Side-chain replacements in a nanobody against a Uma2 family endonuclease

The site on this Uma2 family endonuclease from Streptomycetaceae poses a mixed chemical problem: a binder must accommodate both an extended N-terminal segment and a short helix on which acidic and nonpolar side chains lie side by side. The binder here is a 118-residue nanobody. All structures and binding effects described are computed, and none is measured.

Target sequence: MTAEPVMEPAKAMDPVDLLIAFEEASDEPIRPQYIEGMVIVPPQPDDEHNDLGAELYFQLRSAGFRLAGFGNGYRYGPKGEETRALLIPDFYVRHRRPSDVDEAYRKAHKGWYPVDMLALAGEVTSSNHEVDSGPKYRAHAAAGVPVHVLIHRKGDKAYAFSDPVSHEGDPRYKTTSEVKLGNPLPLPSPYPALDTSAPLRG

Starting nanobody: QVQLQESGGGLVQPGGSLRLSCAASGFPVSRTLLSWVRQAPGEGREWVSSISGKTGRTYYADSVKGRFTIARDNVKNTLYLLMDSLKSDDTAVYYCARLDLSKLTTSWGQGTQVTVSS

Numbering runs sequentially along each chain rather than by an antibody scheme, and residues belong to the binder unless assigned to the target. Each candidate is built on the working design, the best design up to that point.

T106L replaces a CDR3 threonine whose backbone hydrogen-bonds to that of target E4. The variant is predicted to bind worse than the starting design, and T106 stays. No reliable bound arrangement emerges, so contacts cannot explain the loss, although leucine may be too bulky where the two backbones meet.

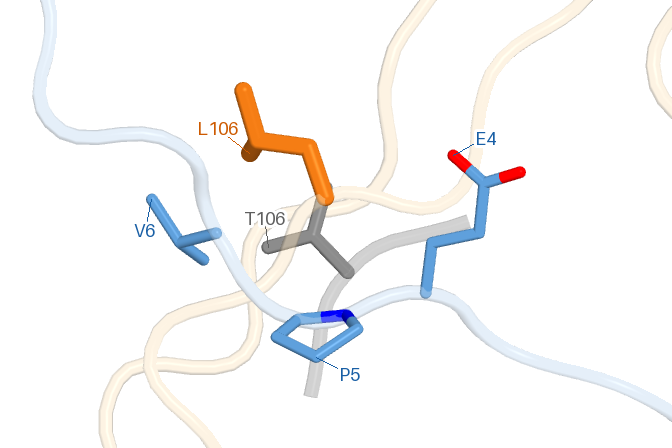
T106L laid onto the earlier design's pose near target E4, P5 and V6, with the old side chain gray, the new one orange and target residues blue. Only one of the repeated predictions is pictured each time, with dashes for its possible hydrogen bonds; the discussion ignores those that don't recur across predictions.

S52V changes a CDR2 serine that only grazes target E24. Next to the working design, the variant binds better in the model and is carried forward. V52 rests against target A21, E24 and A25, while L99 gains contact with target V6 and F22 and L33 loses target M13. Valine's methyl groups probably cover the helix better than a hydroxyl can.

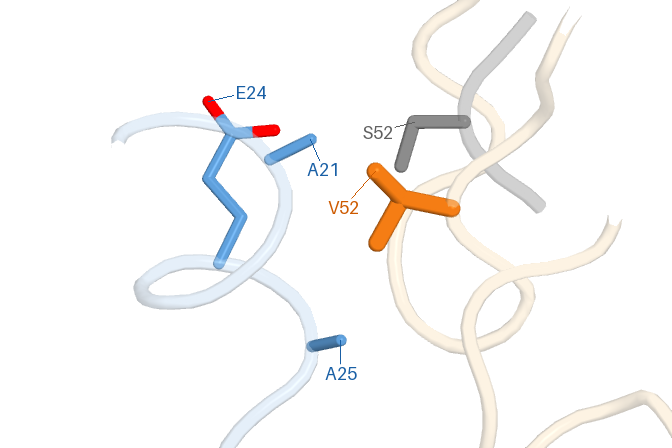
S52V beside target A21, E24 and A25.

L101I alters a CDR3 leucine lying against target F22 and A25. Once it is made, the binder is expected to grip more tightly than the working design, and the replacement is kept. Isoleucine meets the same two residues, so the gain may reflect a better-fitting shape, with the branch closer to the backbone.

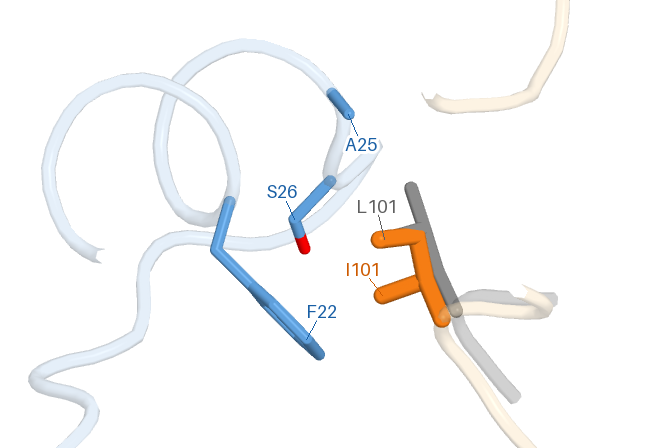
L101I with target F22, A25 and S26.

L99I+S102K changes two CDR3 residues: L99 touches target V6 and F22, whereas S102 has no lasting target partner. The pair is predicted to bind more tightly, and both join the working design. I99 keeps only target F22 in this model, K102 remains unengaged, and I101 now reaches target S26. Neither replacement can be credited separately.

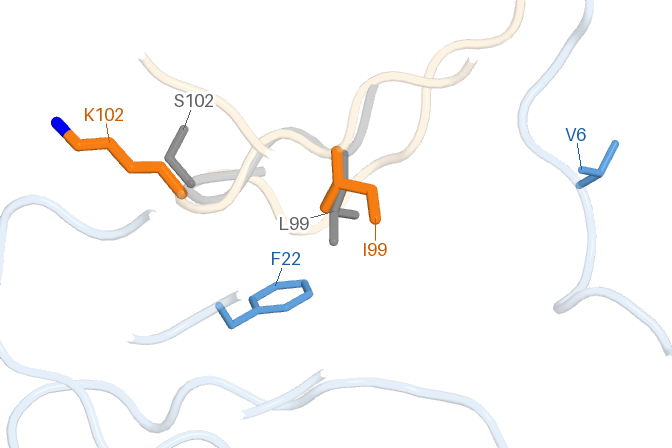
L99I+S102K with target V6 and F22.

I101V shortens the side chain that meets target F22, A25 and S26. In the computation, the binder bearing it performs like the working design, which retains I101. Valine holds all three contacts, suggesting that the branching it shares with isoleucine matters more than the extra carbon.

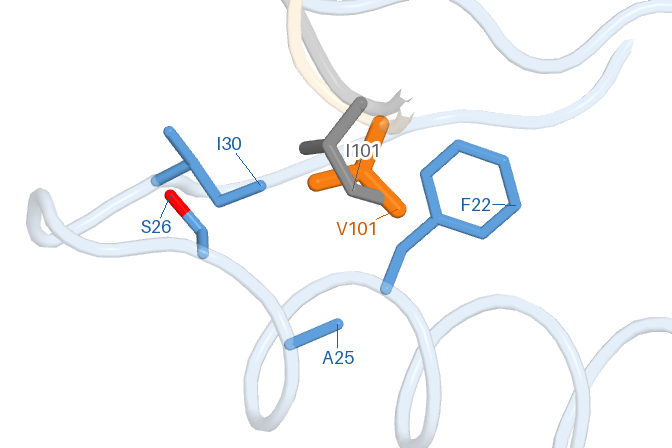
I101V near target F22, A25, S26 and I30.

K54R exchanges a CDR2 lysine that hydrogen-bonds to the backbone of target S26 and forms a salt bridge with target D27. The variant is predicted to bind about equally, and K54 stays. Arginine loses both interactions and merely brushes target E24, A25 and S26, so these polar links probably add little.

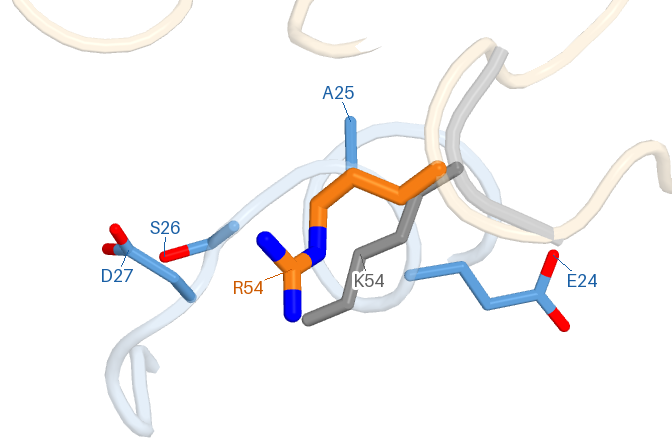
K54R alongside target E24, A25, S26 and D27.

L33R puts arginine in place of a CDR1 leucine seated on target A21 and F22. Next to the working design, its computed binding is far worse, and it is set aside. The model finds no dependable placement. A long, charged side chain would plausibly crowd this nonpolar patch and shed water without compensation.

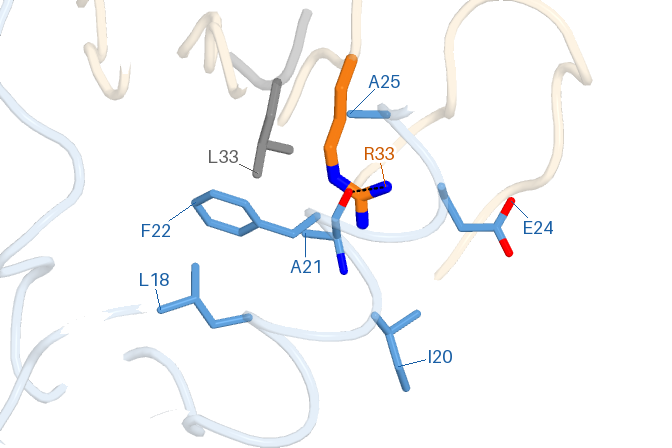
L33R with target helix residues including L18, A21, F22 and A25.

T32G removes a CDR1 side chain that has no persistent contact with the target. With this replacement, the binder is expected to hold on more tightly, and it becomes the working design. G32 only skims target A25, which hardly explains the gain. Glycine's backbone freedom may help the loop settle.

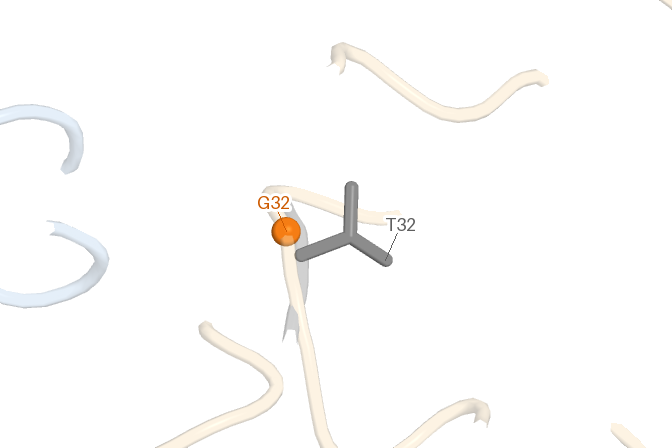
T32G, with no target residue close enough to be drawn.

I101F introduces an aromatic ring where isoleucine contacts target F22, A25 and S26. Taken alone, it is predicted to bind far less tightly than the working design and is dropped. F101 keeps target F22 and A25 but loses S26, and L104 also loses its contact with target F22. The ring likely disrupts the packing that CDR3 shares around that residue.

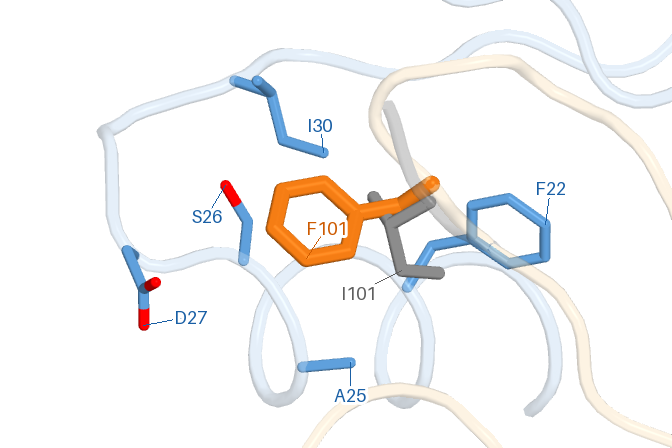
I101F among target F22, A25, S26, D27 and I30.

L33I moves the branch point of the leucine on target A21 and F22. The modelled binder performs like the working design, so L33 remains. I33 keeps both partners, while K54 shows its salt bridge to target D27 again and T55 leans on target E24. Similar size and nonpolar character appear sufficient here.

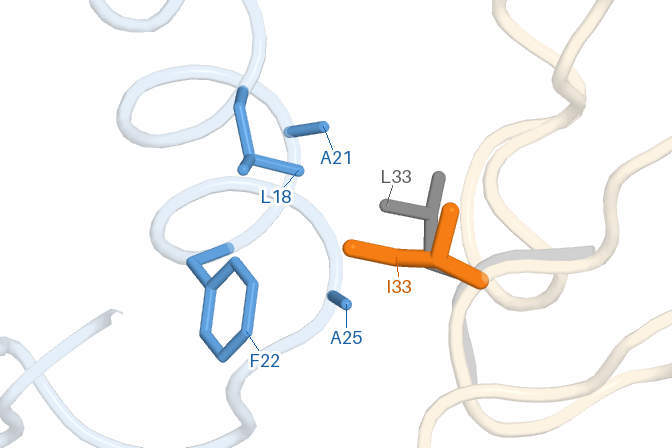
L33I facing target L18, A21, F22 and A25.

S107T adds a methyl group to a CDR3 serine in faint contact with target T2. The variant is predicted to bind about as well as the working design and is not adopted. T107 has no consistent target partner, as would suit a peripheral position.

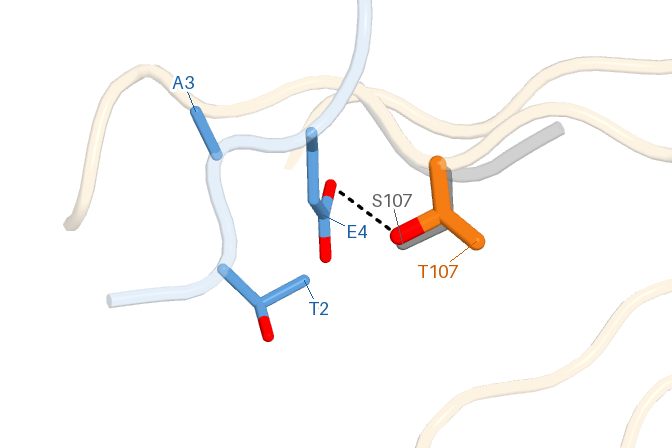
S107T near target T2, A3 and E4.

V52Y substitutes tyrosine for the valine lying against target A21, E24 and A25. Compared with the working design, the variant binds far worse in the model, and V52 stays. Its position on the target is unresolved. Given the serine and valine results, the space probably suits a small nonpolar group but cannot hold a ring.

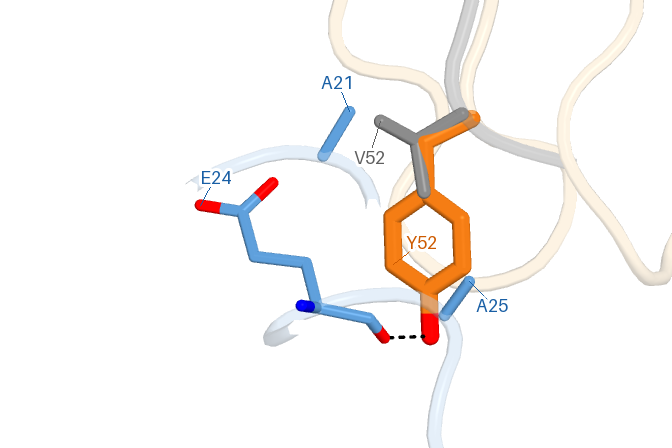
V52Y with target A21, E24 and A25.

L33D+T55G replaces both the leucine on target A21 and F22 and a CDR2 threonine that lightly touches target E24. Once both are made, the binder is expected to grip far more loosely than the working design, and neither is kept. No trustworthy complex results. A carboxylate on the nonpolar patch is a plausible cause, but its effect cannot be separated from that of T55G.

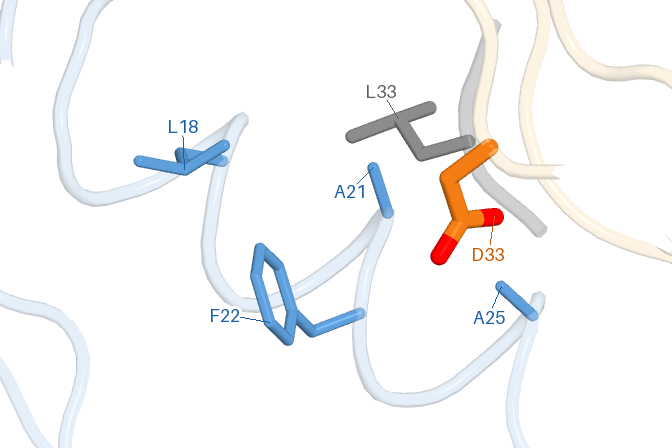
L33D laid onto the earlier design's pose, with target L18, A21, F22 and A25.

L33A trims the same leucine, the partner of target A21 and F22, to a methyl group. By itself, it is predicted to bind far less tightly than the working design and is discarded. The nanobody shifts to a different pose, with A33 just grazing target A54 and F58. Position 33 thus seems to need bulk as well as nonpolar character.

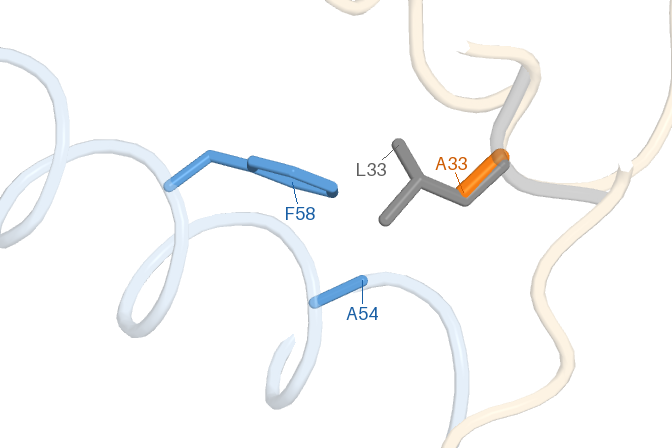
L33A near target A54 and F58, with the old binder laid onto the new pose.

T106S removes a methyl group from a threonine that now makes only glancing contact with target T2, A3, P5 and V6. The binder bearing it matches the working design in the computation, and T106 is retained. S106 brushes target A3 and E4, and Y59 gains a hydrogen bond to target E24. Either small polar residue apparently fits here more easily than leucine.

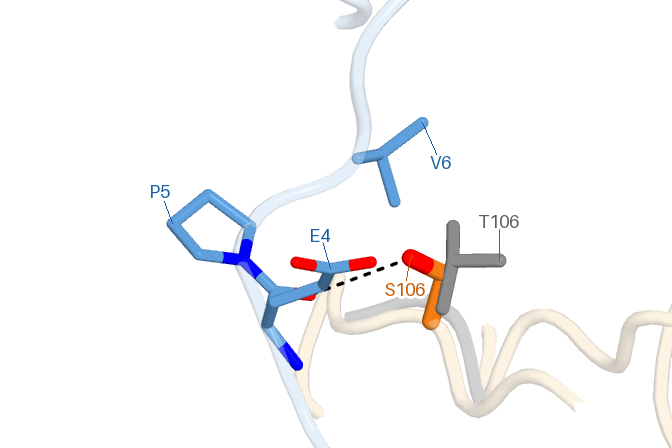
T106S beside target E4, P5 and V6.

R57K exchanges a CDR2 arginine that forms a salt bridge with target E24. The variant is predicted to bind about equally, leaving the working design unchanged. K57 keeps the bridge and lies against target E24, to which Y59 also gains a hydrogen bond. Either positive side chain seems to serve.

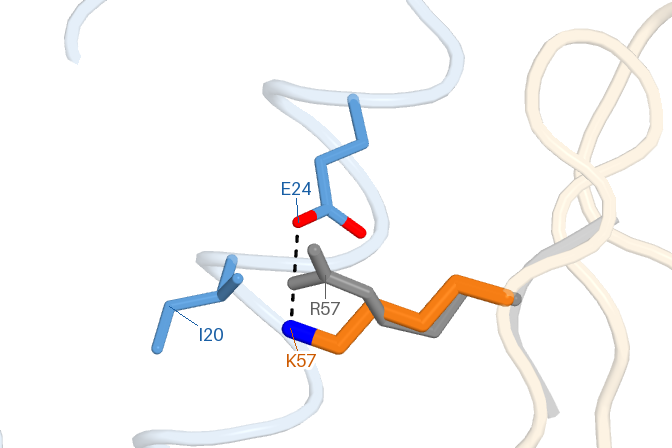
R57K with target I20 and E24.

The best design overall carries T32G+S52V+L99I+L101I+S102K. It is predicted to bind far better than the starting nanobody, and its interface is modelled with confidence.

Final nanobody: QVQLQESGGGLVQPGGSLRLSCAASGFPVSRGLLSWVRQAPGEGREWVSSIVGKTGRTYYADSVKGRFTIARDNVKNTLYLLMDSLKSDDTAVYYCARIDIKKLTTSWGQGTQVTVSS

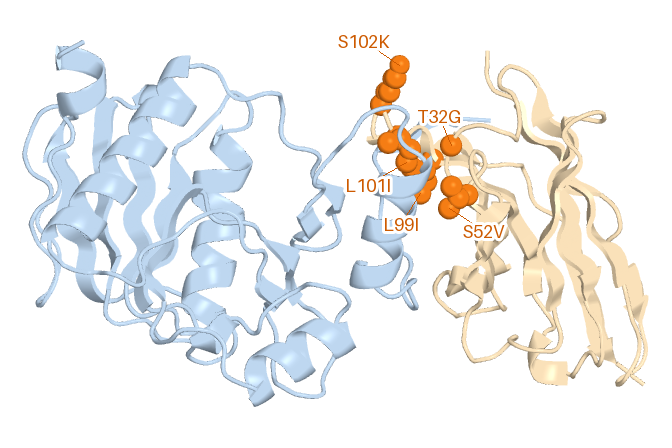
The whole final complex, with the target pale blue, the binder pale orange and side chains that differ from the start as orange spheres.

The predictions favor a binder that covers target A21, F22 and A25 with closely sized aliphatic side chains: leucine or isoleucine at 33, valine at 52, and isoleucine or valine at 101. I99 and L104 complete the cluster around target F22 and, in the final model, reach target V6 and V41, respectively. Glycine is favored over threonine at 32, and I99 is supported only together with K102.

Around this core, arginine or lysine at 57 pairs with target E24, and threonine or serine suits 106. Y59 covers target M13, D17 and A21, while framework residues R45, E46 and W47 hold target P9 through M13 by packing and backbone hydrogen bonds, although none of these four positions is varied. The predictions argue against aromatic rings at 52 and 101, charge or a very small side chain at 33, and leucine at 106.